# Nanobody mutations against a DUF3221 domain-containing protein

The target was a DUF3221 domain-containing protein from Eubacteriales.

Target sequence: MAYGLINFFNDKNNVTFNAVIVEVKENSILVTPEEGSNELKSADLIVVSIREKTKIIDENKNKLAITDLKENQKVVIYYDGLIAESYPAQILNCHKIKLVS

Starting nanobody, numbered sequentially along the chain: DVQLVESGGGLVQPGGSLRLSCAYSGSGAILYAADWYRQAPGKERELVAGILVVSSTGADSTNYADSVKGRFTISRDSAKNTVYLQMNSLKPEDTAVYYCNAFVLRGGRIRNYWGQGTQVTVSS

All structures and effects on binding here were computational predictions, not measurements.

## CDR1 and the base of CDR3

Step 1. Scoring p.Tyr32Asp suggested poorer binding than the template (the best design so far, here the starting one). The binder's Tyr32, in CDR1, had packed against target Phe8, Leu82 and Leu92 and hydrogen-bonded to target Asp80. The variant could not be placed reliably, perhaps because aspartate removed the ring and brought a negative charge near Asp80.

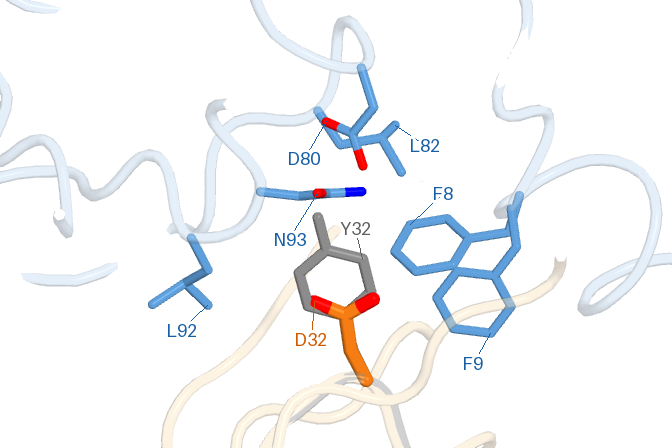
p.Tyr32Asp overlaid on the template's pose near target Asp80, Leu82 and Leu92, with the old side chain gray, the new one orange and target residues blue. The close-ups each come from a single predicted structure, whose polar contacts are dashed; the text goes by what most predictions agree on, which may be fewer bonds.

Step 2. The p.Asn112Ser variant looked like a better binder in the prediction and became the template. In CDR3, asparagine had only grazed target Glu85 and Ser86, whereas serine settled against Ser86, possibly because it was shorter. The gain came even though binder Tyr32 and Leu105 both lost contact with target Phe8.

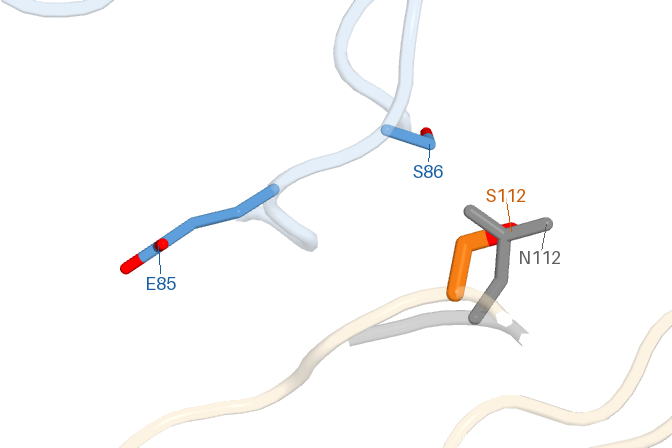
p.Asn112Ser beside target Glu85 and Ser86.

## CDR2 and the aromatic contacts

Step 3. With p.Ser55Pro, engagement was predicted to improve, and the mutation was kept. In the template, this CDR2 serine had no consistent target contact. Proline only brushed target Ile6 and Asn7, but binder Ser56 gained a hydrogen bond to target Asp11. Proline restricts the backbone, so it may have helped by shaping the loop.

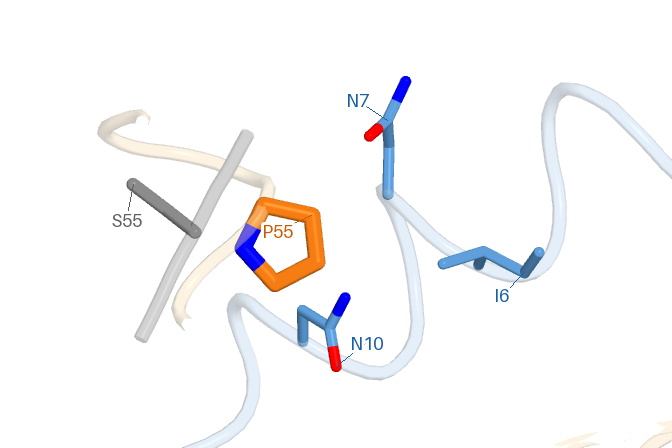
p.Ser55Pro near target Ile6, Asn7 and Asn10.

Step 4. Scoring p.Phe103Leu suggested much poorer binding. The CDR3 phenylalanine had rested on target Ala84, Gln90 and Leu92, and leucine gave no dependable complex. Being hydrophobic was apparently not enough, and the patch may have needed a broad, flat ring.

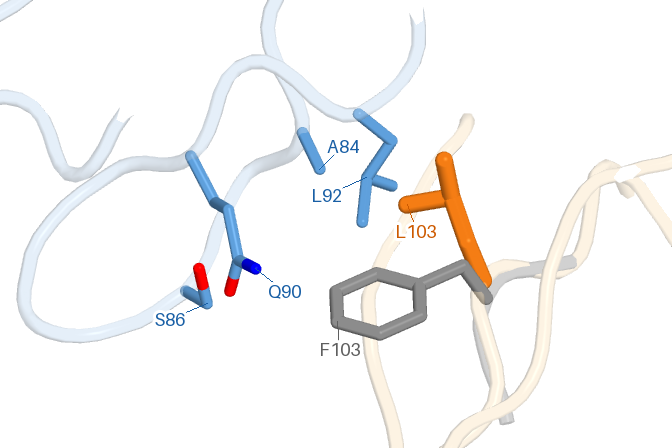
p.Phe103Leu overlaid on the template's pose near target Ala84, Gln90 and Leu92.

Step 5. The p.Tyr32His variant was predicted to be a far worse binder, and its placement was uncertain. Histidine is aromatic but smaller than tyrosine, so it probably could not both cover target Leu82 and Leu92 and reach target Asp80.

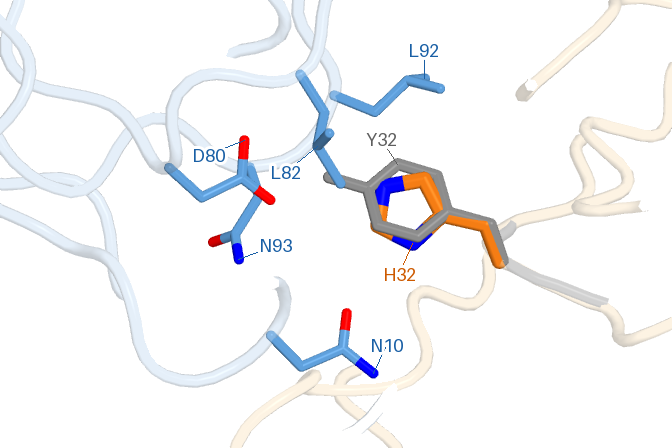
p.Tyr32His overlaid on the template's pose near target Asp80, Leu82 and Leu92.

Step 6. With p.Pro55Val, engagement was expected to weaken. Valine replaced proline's faint contacts with packing on target Phe9 and a backbone hydrogen bond to target Asp11. These richer contacts did not explain the decline, though losing proline's constraint on the loop might have.

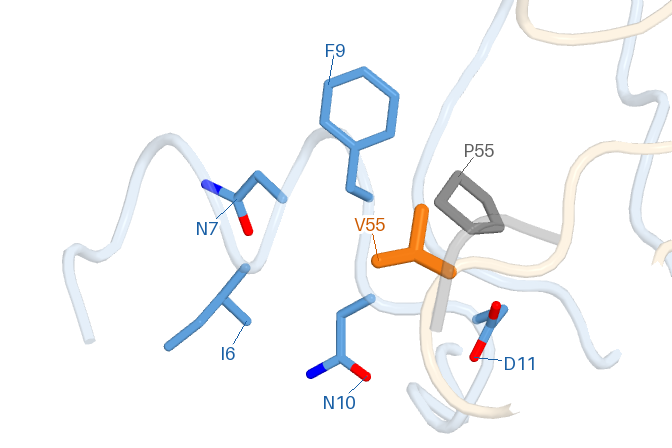
p.Pro55Val near target Ile6, Asn7, Phe9 and Asp11.

## CDR3 opposite target Glu85

Step 7. Scoring p.Arg109Asn suggested much poorer binding. The binder's arginine had lain against target Glu85 and formed a salt bridge with it, while the short, neutral asparagine hardly reached it. Binder Ser56 also lost its hydrogen bond to target Asp11, but the missing charge pair was the more direct explanation.

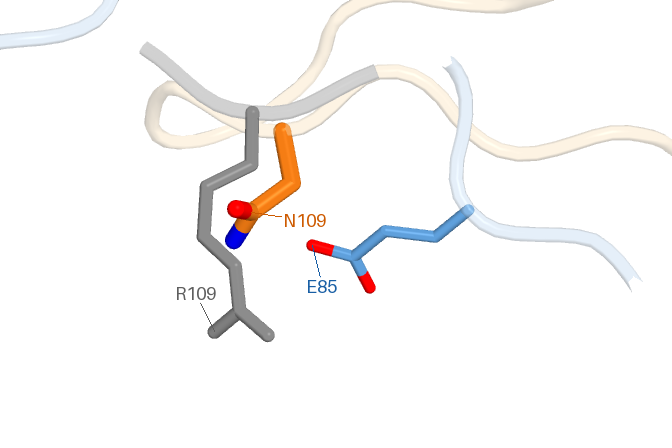
p.Arg109Asn beside target Glu85.

Step 8. The p.Arg109Glu variant looked far worse in the prediction, with no trustworthy binding arrangement. Reversing the charge removed the salt bridge and would likely have set two repelling carboxylates together at target Glu85.

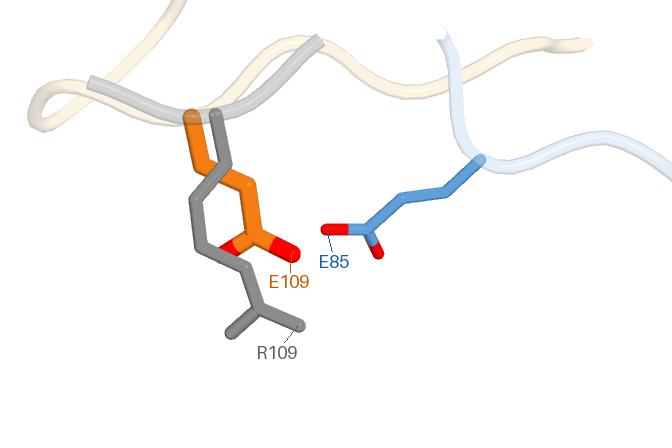
p.Arg109Glu overlaid on the template's pose beside target Glu85.

## CDR1 and CDR2 around target Asn93

Step 9. With p.Tyr32Asn, predicted engagement fell sharply, and the complex was poorly defined. Asparagine can donate hydrogen bonds, but it presumably lacked the length to reach target Asp80 and the surface to cover target Leu82 and Leu92.

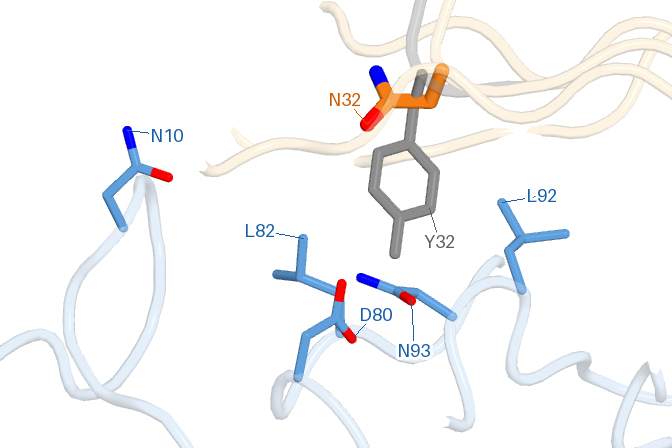
p.Tyr32Asn near target Asp80, Leu82 and Leu92.

Step 10. Scoring p.Pro55Thr suggested much poorer binding, with no reliable placement of the binder. Proline's light touch on target Ile6 and Asn7 seemed too little to account for this, so a change in loop shape was again a possible cause.

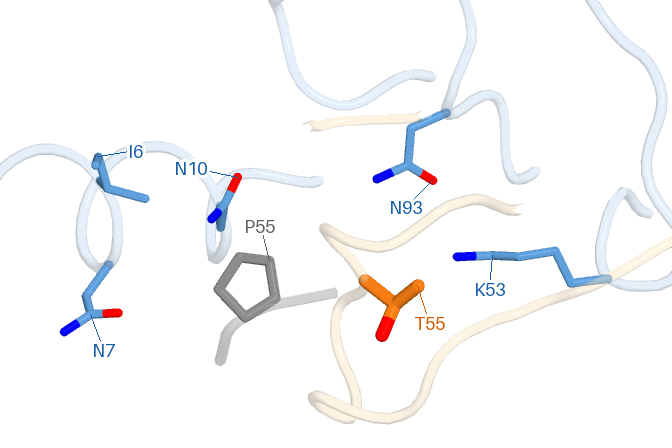
p.Pro55Thr overlaid on the template's pose near target Ile6 and Asn7.

Step 11. The p.Leu52Ala variant was predicted to be a better binder and became the template. The CDR2 leucine had packed on target Arg51 and Asn93, and alanine kept only Arg51. The nanobody shifted on the target: its Tyr32 now packed against and hydrogen-bonded to Asn93, and its Val53 gained a backbone hydrogen bond to the same residue. Binder Ser56 lost its bond to target Asp11. Removing bulk seemed to let the neighbors settle around Asn93.

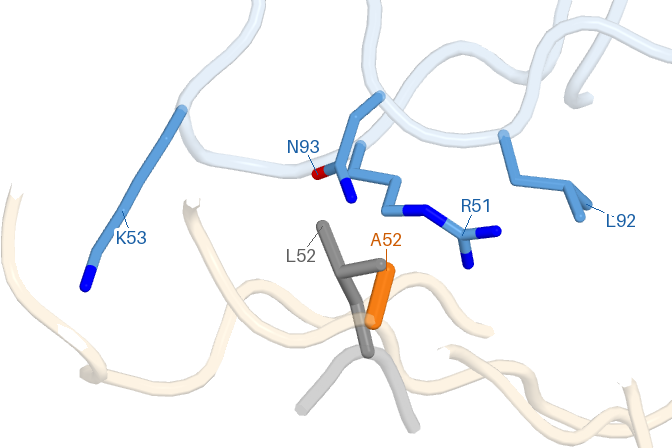
p.Leu52Ala near target Arg51, Leu92 and Asn93.

Step 12. With p.Val54Asp, engagement was expected to stay about the same, so the template stood. Both side chains merely skimmed target Lys53 and Asn93, and aspartate formed no salt bridge with the lysine. Framework Asn63 of the binder lost a hydrogen bond to the backbone of target Ile50 at no evident cost.

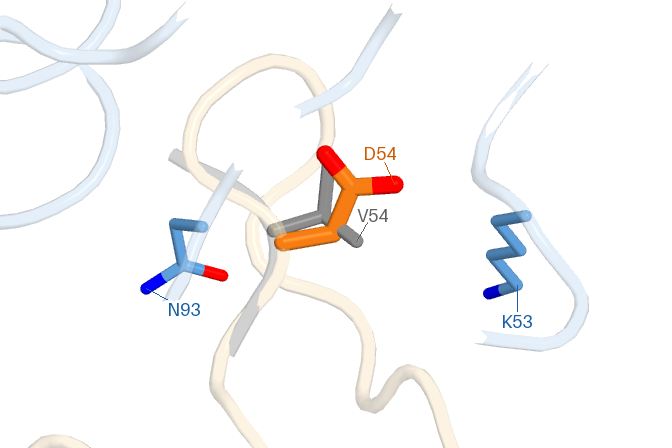
p.Val54Asp near target Lys53 and Asn93.

Step 13. Scoring p.Tyr32Trp suggested much poorer binding, and no convincing complex emerged. By now the binder's tyrosine packed on target Phe9, Leu82, Leu92 and Asn93 and hydrogen-bonded to Asp80 and Asn93. Tryptophan is bulkier and has no hydroxyl. Since smaller replacements had also lost ground, the site appeared to need tyrosine's particular shape and polar tip.

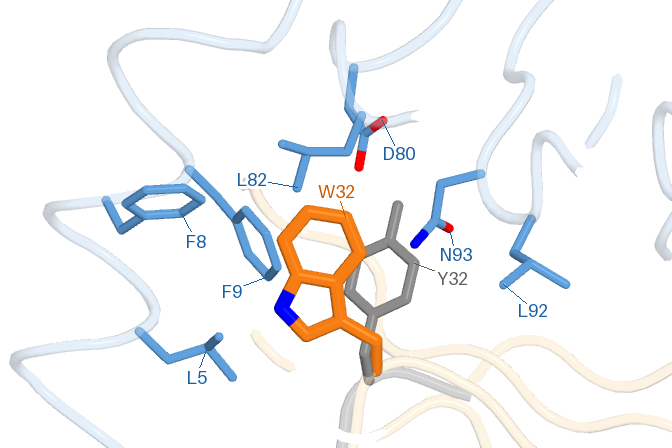
p.Tyr32Trp overlaid on the template's pose near target Phe9, Asp80, Leu82, Leu92 and Asn93.

## Side chains of CDR3 and CDR2

Step 14. The p.Phe103Glu variant looked like a far worse binder in the prediction and could not be positioned with confidence. Glutamate would have put a charge where the ring had covered target Ala84, Gln90 and Leu92. As with leucine, losing that ring was the likely problem.

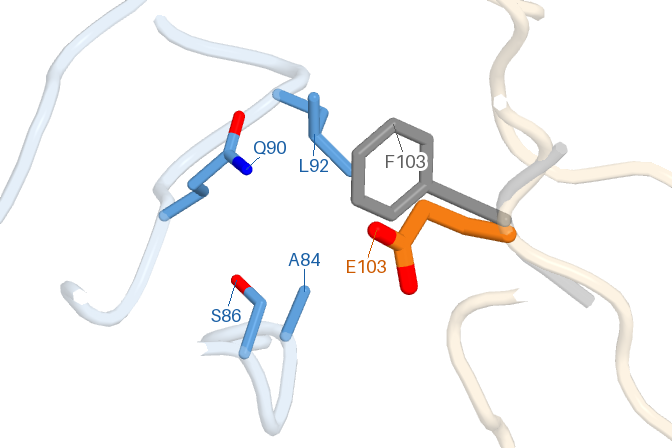
p.Phe103Glu overlaid on the template's pose near target Ala84, Gln90 and Leu92.

Step 15. With p.Pro55Val, tried again on the newer template, predicted engagement was roughly preserved, and proline stayed. Proline now packed on target Phe9, Asp80 and Asn93, and valine kept the first two. Binder Asp35 gained a salt bridge to target Arg51, while binder Asn63 traded its hydrogen bond to target Ile50 for one to target Asn27. The mutation that had hurt in step 6 was neutral here, so any advantage of proline apparently depended on how the loop sat.

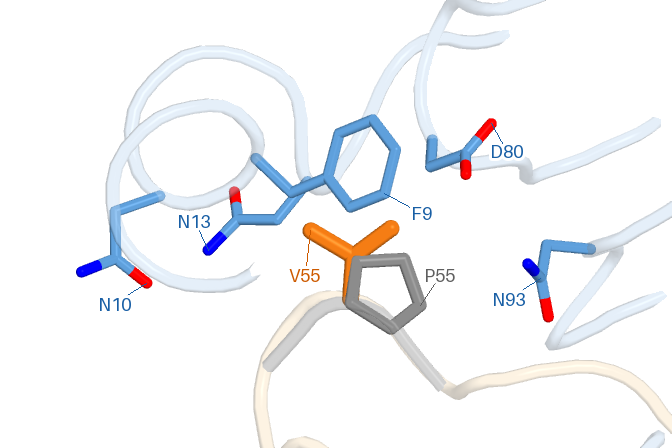
p.Pro55Val near target Phe9, Asp80 and Asn93.

Step 16. Scoring p.Ser56Lys suggested essentially unchanged binding, and it was not carried forward. The CDR2 serine had grazed target Asn10 and Asn13, while the longer lysine packed on Asn13. The salt bridge from binder Asp35 to target Arg51 appeared again, without a net benefit.

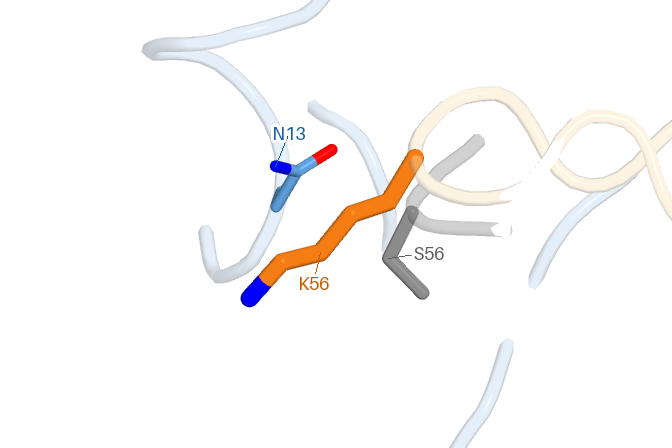
p.Ser56Lys beside target Asn13.

Step 17. The p.Ile110Val variant was predicted to be a better binder and became the template. Like isoleucine, this CDR3 valine packed on target Leu82 and Ala84 and made a main-chain hydrogen bond with the backbone of target Glu85. Binder Asp35 gained the salt bridge to target Arg51, but two neutral variants had also shown it, so the contacts did not fully explain the gain.

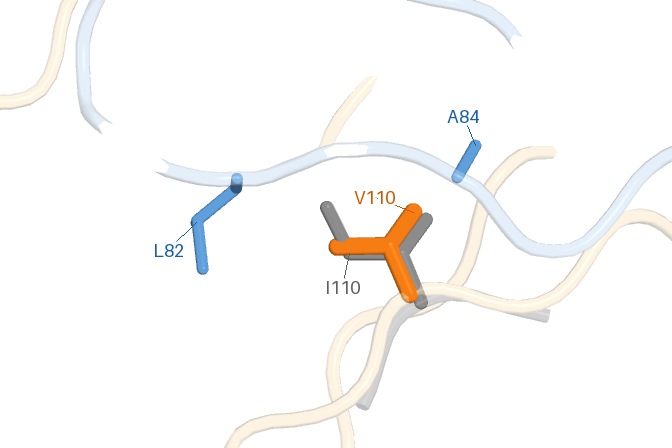
p.Ile110Val against target Leu82 and Ala84.

Step 18. With p.Ala52Val, engagement was expected to be impaired. Alanine had touched only target Arg51, and valine added target Leu92 and Asn93. In the binder's framework, however, Tyr64 lost its backbone hydrogen bond to target Asn27, and Asp66 lost its packing on target Glu26. Extra bulk at position 52 seemed to compromise the wider fit, consistent with leucine also trailing alanine.

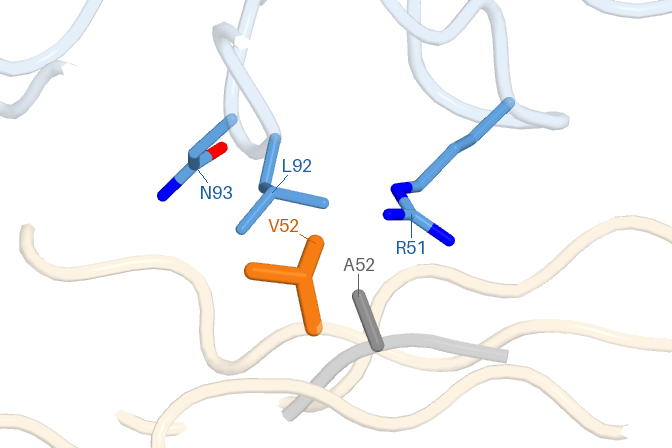
p.Ala52Val near target Arg51, Leu92 and Asn93.

Step 19. Scoring p.Arg109Gly suggested much poorer binding, with no credible docked arrangement. Glycine left no side chain to pair with target Glu85 and may also have loosened CDR3. All three replacements for this arginine had removed its positive charge, the likeliest common cause of their losses.

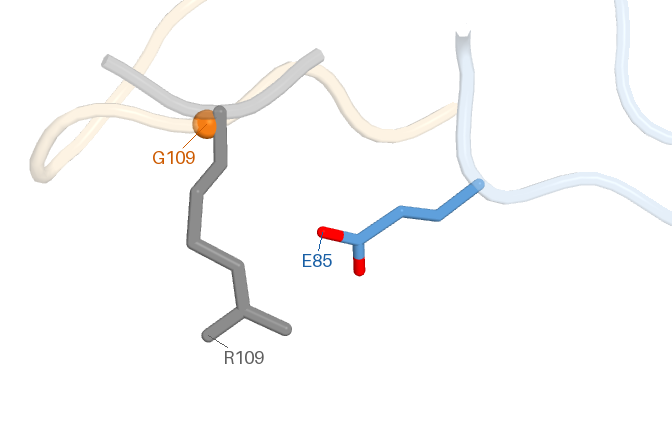
p.Arg109Gly overlaid on the template's pose beside target Glu85.

## The interface as a whole

The best design was the template from step 17, carrying p.Leu52Ala/p.Ser55Pro/p.Ile110Val/p.Asn112Ser. It was predicted to bind far better than the starting nanobody, and its interface was modelled with confidence.

Its sequence: DVQLVESGGGLVQPGGSLRLSCAYSGSGAILYAADWYRQAPGKERELVAGIAVVPSTGADSTNYADSVKGRFTISRDSAKNTVYLQMNSLKPEDTAVYYCNAFVLRGGRVRSYWGQGTQVTVSS

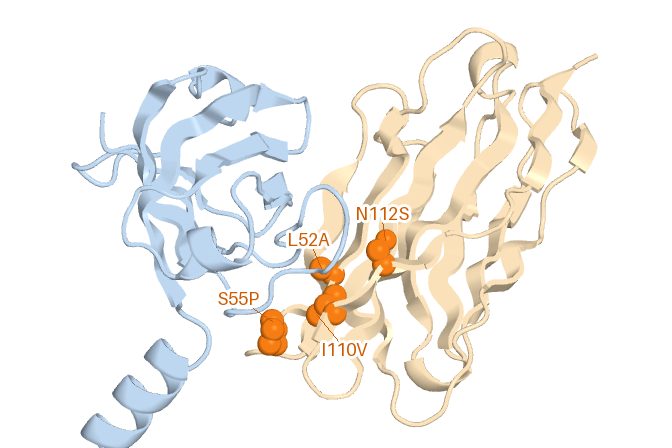
The final complex, with the target pale blue, the binder pale orange and side chains that differ from the start shown as orange spheres.

The predictions favored three anchors on the binder. Tyr32 covered target Leu82 and Leu92 while hydrogen-bonding to Asp80 and Asn93. Phe103 laid a ring over target Ala84, Gln90 and Leu92, and Arg109 supplied a positive charge for target Glu85. Every replacement tried at these positions lowered predicted binding, usually by a lot.

Around the anchors, the predictions favored compact binder residues: alanine at 52 beside target Arg51, valine at 110 on target Leu82 and Ala84, and serine at 112 against target Ser86. Proline at 55 was matched once by valine but never beaten, while positions 54 and 56 each tolerated a charged residue without benefit. Binder Asp35 and Arg111 formed salt bridges with target Arg51 and Glu85, respectively, and framework residues 60 to 64 and 66 met the target's loops at Glu26, Asn27 and Arg51 to Lys53, though none of these binder positions was mutated.

The predictions argued against swapping either aromatic anchor, removing the positive charge at 109, placing threonine at 55 or adding bulk at 52, even when the larger side chain touched more of the target.